Swaps in a minibinder against a TPA1/OFD1 domain protein

The target is a bacterial prolyl 3,4-dihydroxylase TPA1/OFD1 N-terminal domain-containing protein.

Target sequence: MILPDFSRTVNRSDPFPNFRSQDVIDRELADAMLDWLDEEAPWKLRIADFYEQHEFSLSDRPGPGILGAFTSGPFVKAVGSELSRRFAAPSLALVDVTVHRLVEGQTIKVHNDEIGEEETHRLLLQVNRGWRAEQGGLLMLFAGDDSASLTDVVMPSHRSAFAFEISQQSYHAVSTVRTGARDTIVYTFRKTG

Starting minibinder sequence: MKLKLRIDTGDREISAEQVLVILELVFGEEAVKKLFPDKVKFEDLHITREGNNVYVEKIDKDQ

Predicted complex (target, then binder):
Amino acid sequence: MILPDFSRTVNRSDPFPNFRSQDVIDRELADAMLDWLDEEAPWKLRIADFYEQHEFSLSDRPGPGILGAFTSGPFVKAVGSELSRRFAAPSLALVDVTVHRLVEGQTIKVHNDEIGEEETHRLLLQVNRGWRAEQGGLLMLFAGDDSASLTDVVMPSHRSAFAFEISQQSYHAVSTVRTGARDTIVYTFRKTG
Amino acid sequence: MKLKLRIDTGDREISAEQVLVILELVFGEEAVKKLFPDKVKFEDLHITREGNNVYVEKIDKDQ
Repeated sequence: MILPDFSRTVNRSDPFPNFRSQDVIDRELADAMLDWLDEEAPWKLRIADFYEQHEFSLSDRPGPGILGAFTSGPFVKAVGSELSRRFAAPSLALVDVTVHRLVEGQTIKVHNDEIGEEETHRLLLQVNRGWRAEQGGLLMLFAGDDSASLTDVVMPSHRSAFAFEISQQSYHAVSTVRTGARDTIVYTFRKTG
Repeated sequence: MKLKLRIDTGDREISAEQVLVILELVFGEEAVKKLFPDKVKFEDLHITREGNNVYVEKIDKDQ
């Protein structure tokens, strides 16, 4: 049974409630996912108000063999339980598991993801082997809705996770990718209690 | 004007040169020119490390 490992987690309350984790999945699993994303994944280009990215639902297309672990009941339950425990949320239900890819020139502008109570918690699991700062794609966290309020930069390191409560204050962005493909497995939950 | 930034590097070390790259990537060229009318240089920054975090502040030269 393949489960996420949150033993290397740091909680933060600034600029908004979040936690970040290292080595959440084994290297073999992370590398296998990245190989599949490069070779066979059913990417669709999405252009929206504040971003352009390639994406697809991993819940709909879980990938073969060991890659089924990312959307397995035990794995999803473990992610939901960690979010619930760390943010003191009483009960969380999975909305979807998606994969997002940004390539050269793509960016995500400042936004907070707040769309009412439909989506309340997210965990971003990175599959970015050997990612260097010069490649861009840096996660940026803001105290408010303007660029002058930037307080934190988080590397999208391979096998790392970043998780947060979606709120009117959860401002974040992704800097422009300069080289390579930046891949994120996104677990989206909603409160049910 | 103060610049205060925390960079979470995970388990990876980053060089002082990479800090300069990060500043240009996250603030953009126009904002960097406003904060640093000349090119950004190491002497303009106070850089410290605590665990997996690198803290960057702009040094005020005229006080």

All structures and binding outcomes described here are computed predictions, and none has been measured.

Round 1 makes I7->V/I22->H, in the binder's first strand and first helix, and ranks far worse than the starting sequence. Binder I7 only grazes target V153, while I22 rests against target A133 and L138. The variant has no reliable modelled pose. A polar histidine probably suits that hydrophobic patch poorly, though the two swaps are not separated.

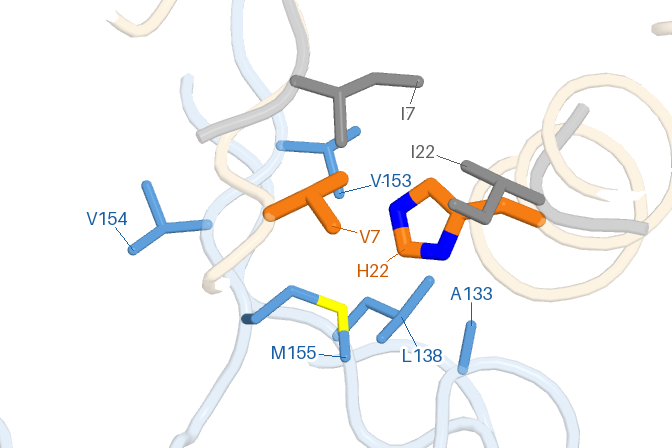
I7->V/I22->H laid onto the earlier pose, with old side chains in gray, new ones in orange, and target A133, L138, V153, V154 and M155 in blue. Each close-up shows one of several predicted models, with close polar atoms joined by dashes; the text counts only contacts that most of the models share.

Round 2 tries V26->I in the binder's first helix, and the design ranks far worse. The valine nestles among target M140, L150 and V153, whereas the isoleucine variant cannot be placed with confidence. The swap adds just one carbon, which suggests that this hydrophobic site has little spare room.

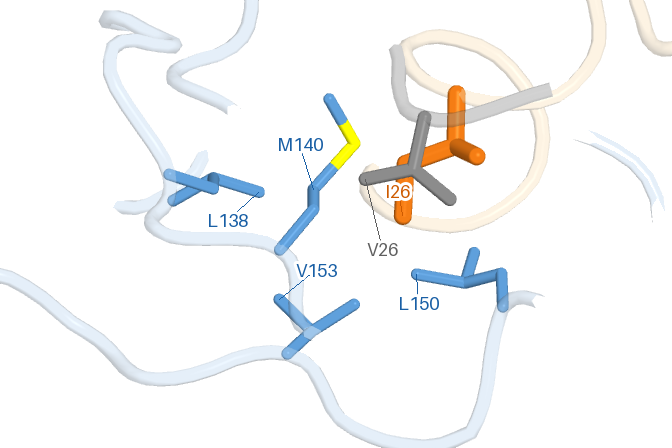
V26->I with target L138, M140, L150 and V153.

Round 3 pairs T9->V with Q18->S and ranks better, so it becomes the parent sequence. In the loop after the binder's first strand, T9 only brushes target M155 and S157, but V9 settles against M155. Trading a hydroxyl for a methyl plausibly suits the nonpolar methionine. In the helix, S18 hydrogen bonds to target E134 as Q18 does, and elsewhere binder R6 loses its packing against target R12. Either swap could account for the gain.

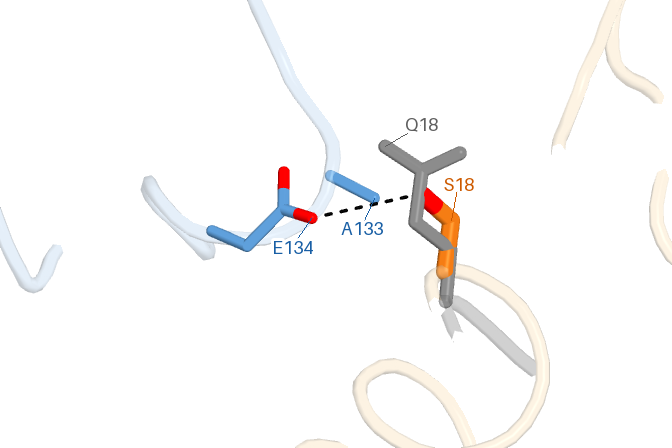
Q18->S with target A133 and E134.

In round 4, D8->F in the binder's first strand ranks far worse than the parent sequence. D8 forms a salt bridge with target R20, lies against V154, and shares backbone hydrogen bonds with V153 and M155. With phenylalanine, no dependable pose emerges. The ring cannot supply the charge pair, and its bulk may also disturb the pairing of the strands.

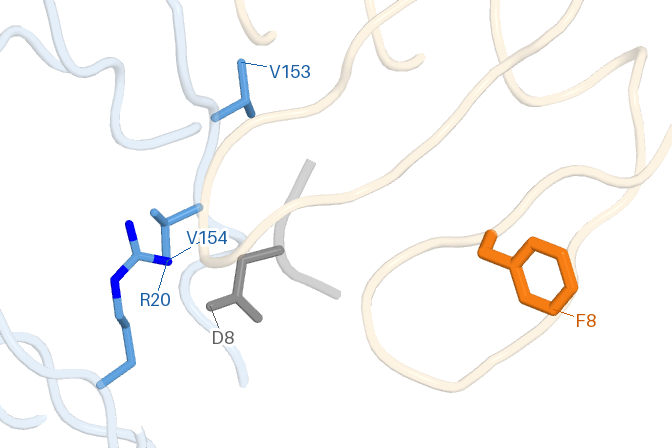
D8->F laid onto the earlier pose, with target R20, V153 and V154.

Round 5 makes F27->L in the binder's first helix, ranks better and is carried forward. F27 presses against target L150, while L27 hardly reaches it, so the contacts do not explain the gain. The smaller side chain may let the helix sit more comfortably.

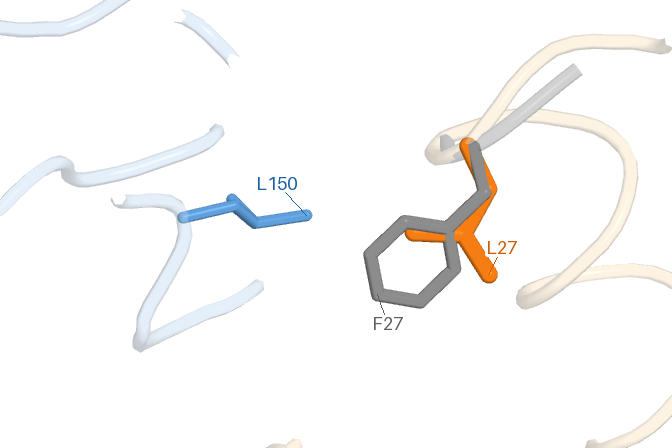
F27->L beside target L150.

Round 6 puts A16->P/S18->E into the same helix and ranks about level with the parent sequence, which stays. Neither alanine nor proline at binder position 16 has a lasting target contact. S18 only skims target E134 in the current parent sequence, and E18 brings a like charge near it without an evident net cost.

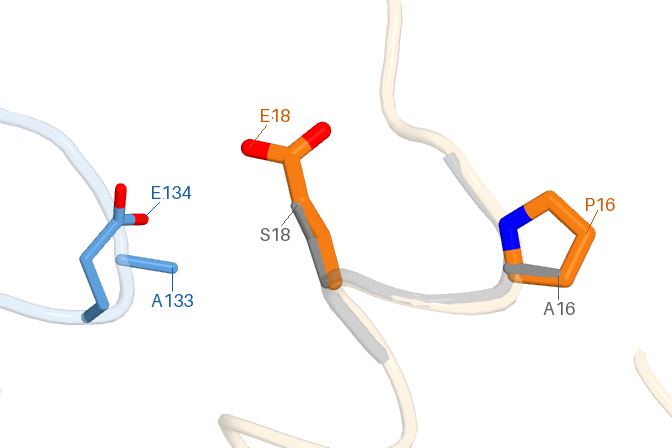
A16->P/S18->E with target A133 and E134.

Round 7 tests R6->E in the binder's first strand, and it ranks far worse. R6 forms salt bridges with target D14 and D152 and lies against D152 and R12, despite the nearby positive charges of target R12 and R20. E6 keeps the backbone hydrogen bonds to target T151 and V153 and gains a salt bridge with target R12. However, it loses both original bridges and puts a negative charge beside D152, so the two target aspartates appear to set the charge preference here.

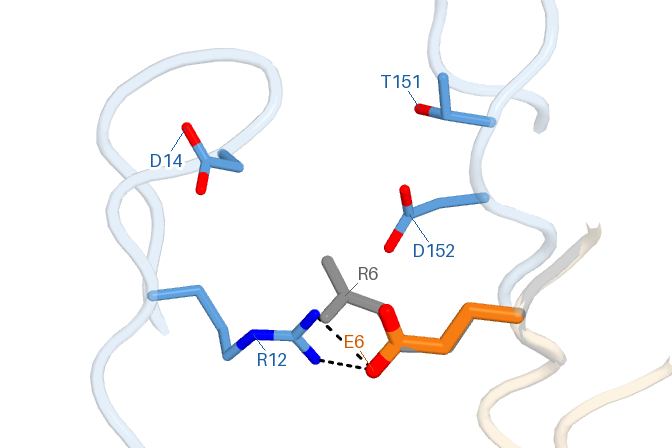
R6->E with target R12, D14, T151 and D152.

With L25->R/N53->Y, round 8 ranks worse. In the binder's helix, L25 leans on target L138 and R178. R25 gains a hydrogen bond to the backbone of target E134, but gives up L138 and sets its positive charge against R178. In the binder's third strand, N53 grazes target R12, and Y53 makes only faint contact with target V10, R12 and R20. Repulsion between the arginines is a plausible cause, though the tyrosine may contribute.

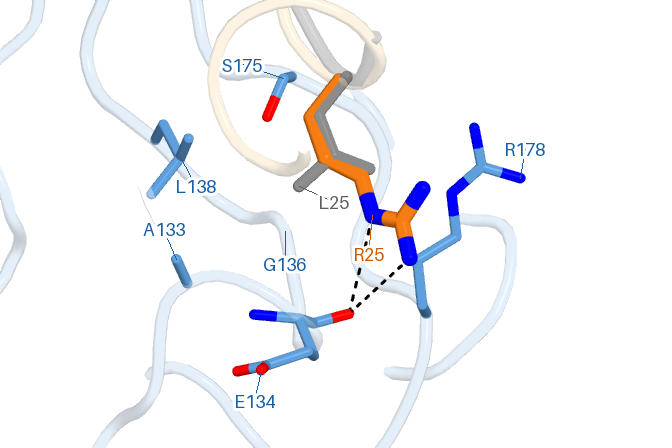
L25->R with target E134, L138, R178 and their neighbours.

Round 9 makes N53->E alone, leaves the ranking about unchanged and is not kept. In place of the asparagine's light contact, the glutamate forms salt bridges with target R12 and R20, and binder R6 gains a hydrogen bond to the backbone of target D14. E53 also sits near target D152, and that repulsion, together with the cost of shedding water, may cancel the benefit.

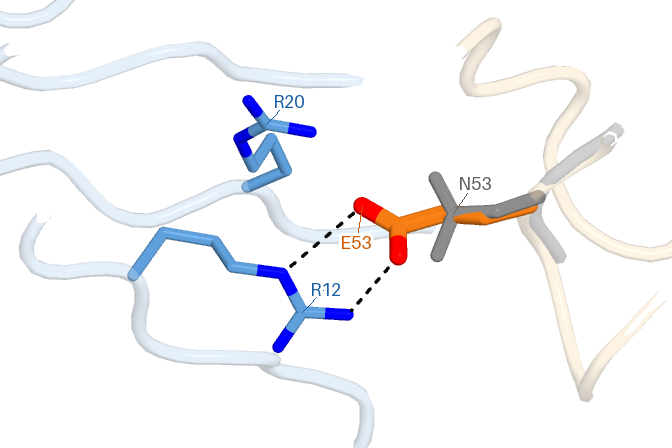
N53->E with target R12 and R20.

Round 10 combines S18->E/L25->N in the binder's helix and ranks about the same, so the parent sequence stands. Position 18 trades a glancing contact with target E134 for one with A133. N25 replaces the leucine's packing against target L138 and R178 with hydrogen bonds to S175 and the backbone of T176. Polar contacts seem able to stand in for hydrophobic ones here.

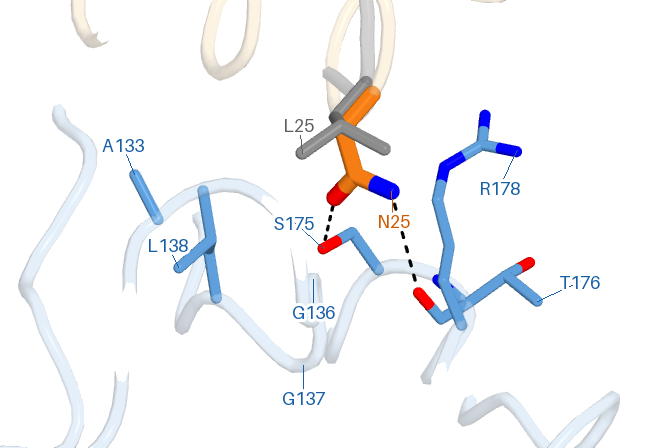
L25->N with target L138, S175, T176, R178 and nearby residues.

In round 11, V9->L/I22->V ranks far worse. In the binder's loop, L9 only brushes target M155 and S157, losing the valine's close fit against M155. In the helix, V22 keeps target L138 but no longer reaches A133, while binder L25 picks up contact with target E134. Both swapped positions lose packing, so either or both may be responsible.

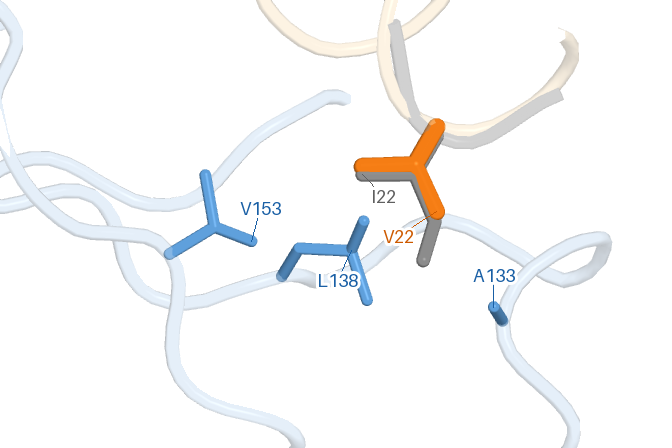
I22->V with target A133, L138 and V153.

Round 12 introduces R6->N/L27->W, and the result ranks far worse. Binder N6 keeps the backbone pairing and hydrogen bonds to target D152, but the salt bridges with D14 and D152 are gone. Binder W27 lies more fully against target L150 than leucine does, and binder N53 gains a hydrogen bond to target R12. A penalty for the lost charge would agree with round 7, and one for the large ring with round 5.

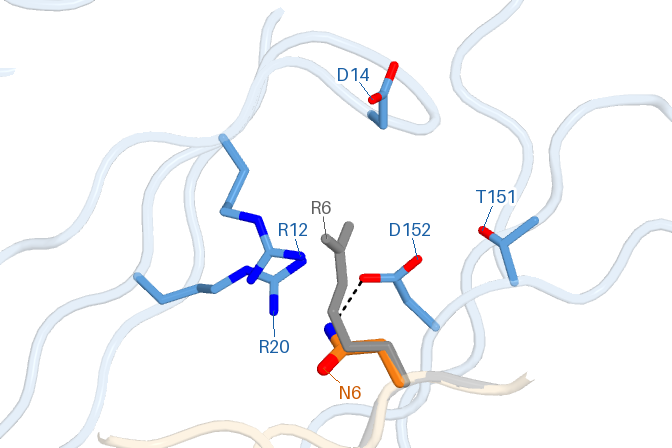
R6->N with target R12, D14, R20, T151 and D152.

Round 13 makes R12->L/L25->H in the binder, ranks on a par with the parent sequence and is set aside. The binder's own R12, in a loop, hydrogen bonds to the backbone of target W131, whereas L12 merely skims target M155 and S157. H25 loses target L138 but keeps R178, adds G136 and hydrogen bonds to the backbone of A133. These gains and losses may offset each other.

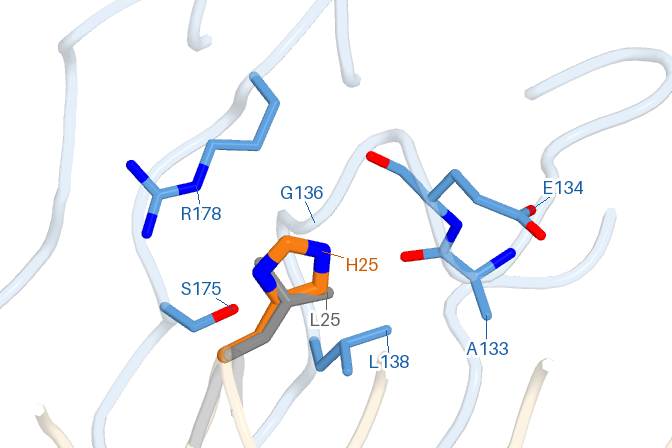
L25->H with target A133, G136, L138, R178 and their neighbours.

Round 14 applies R6->E/R12->I to the binder and ranks far worse. The swaps remove the arginine that bridges to target D14 and D152 and the one that bonds to target W131. The variant's pose is too uncertain to give new contacts. Since R6->E alone is very costly in round 7, it could explain this result without any effect from the isoleucine.

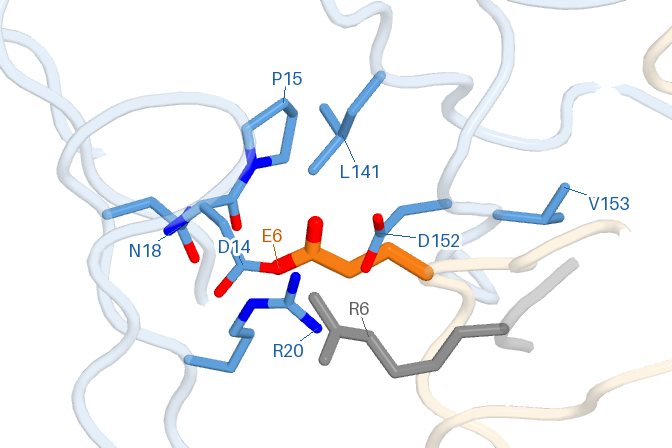
R6->E laid onto the earlier pose, with target D14, R20, D152, V153 and nearby residues.

Round 15 tries S18->E/E50->K, which ranks about the same and is not adopted. Binder position 50, in the second strand, has no persistent target contact with either charge. E18 again replaces the serine's light touch on target E134 with a like charge, and binder L25 gains packing against E134. All three pairs containing E18 come out level, which suggests a tolerant position.

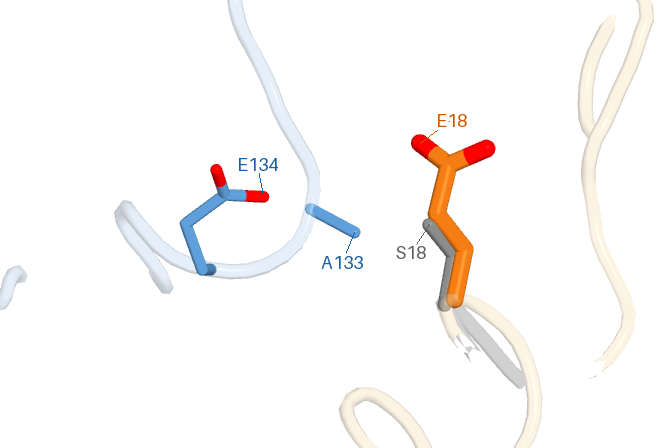
S18->E with target A133 and E134.

Round 16 makes R12->Q/L20->I in the binder, ranks better and is kept. In the loop, Q12 preserves the arginine's hydrogen bond to the backbone of target W131. In the helix, neither L20 nor I20 has a stable target contact. The contacts therefore leave the gain unexplained, and it could come from the loop's lost charge or from packing within the binder.

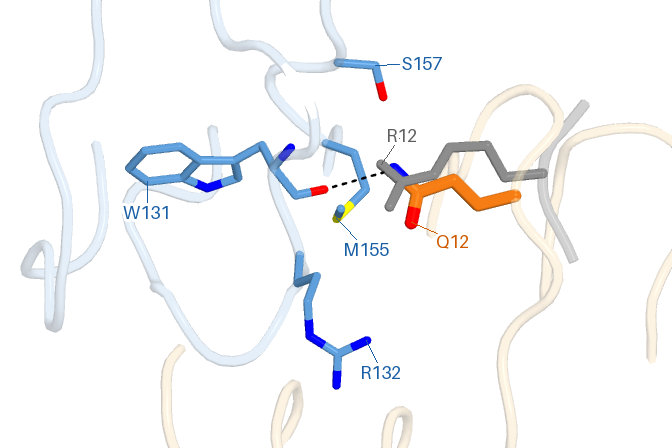
Binder R12->Q with target W131, R132, M155 and S157.

The best design overall comes from round 16 and carries T9->V/R12->Q/Q18->S/L20->I/F27->L. It ranks far better than the starting sequence, and its interface is predicted with confidence.

Final minibinder sequence: MKLKLRIDVGDQEISAESVIVILELVLGEEAVKKLFPDKVKFEDLHITREGNNVYVEKIDKDQ

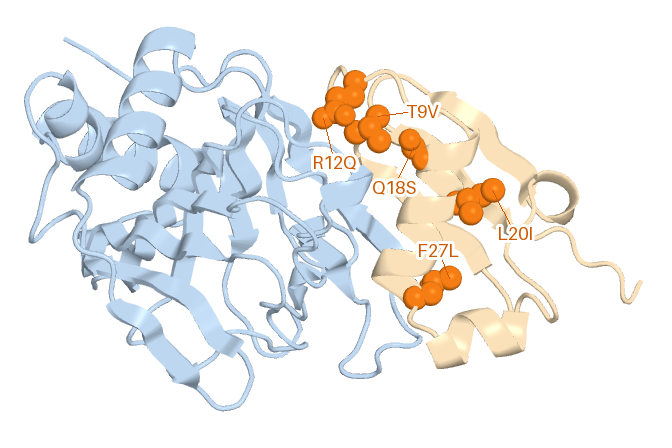
The whole final complex, with the target in pale blue, the binder in pale orange and side chains that differ from the start as orange spheres.

Against this target, the predictions favor a binder strand that pairs with the backbone of target T151, V153 and M155 and matches the charges alongside. That means arginine at binder position 6 for target D14 and D152, and aspartate at 8 for target R20. Hydrophobic binder L5, I7 and V9 cover the target stretch from L150 to M155. In the binder's loop, D11 pairs with target R8, and position 12 offers a hydrogen bond to target W131.

On the binder's helix, the predictions favor closely fitted aliphatic side chains: isoleucine at 22 for target A133 and L138, valine at 26 among target L138, M140, L150 and V153, and leucine over phenylalanine at 27. Binder positions 18, 25 and 53 appear more forgiving, though extra polar contacts there bring no clear predicted gain. The swaps to avoid are glutamate at 6, phenylalanine at 8 and isoleucine at 26. Asparagine at 6, leucine at 9, histidine or valine at 22, arginine at 25 and tryptophan at 27 are also suspect, although each ranks worse only as part of a pair.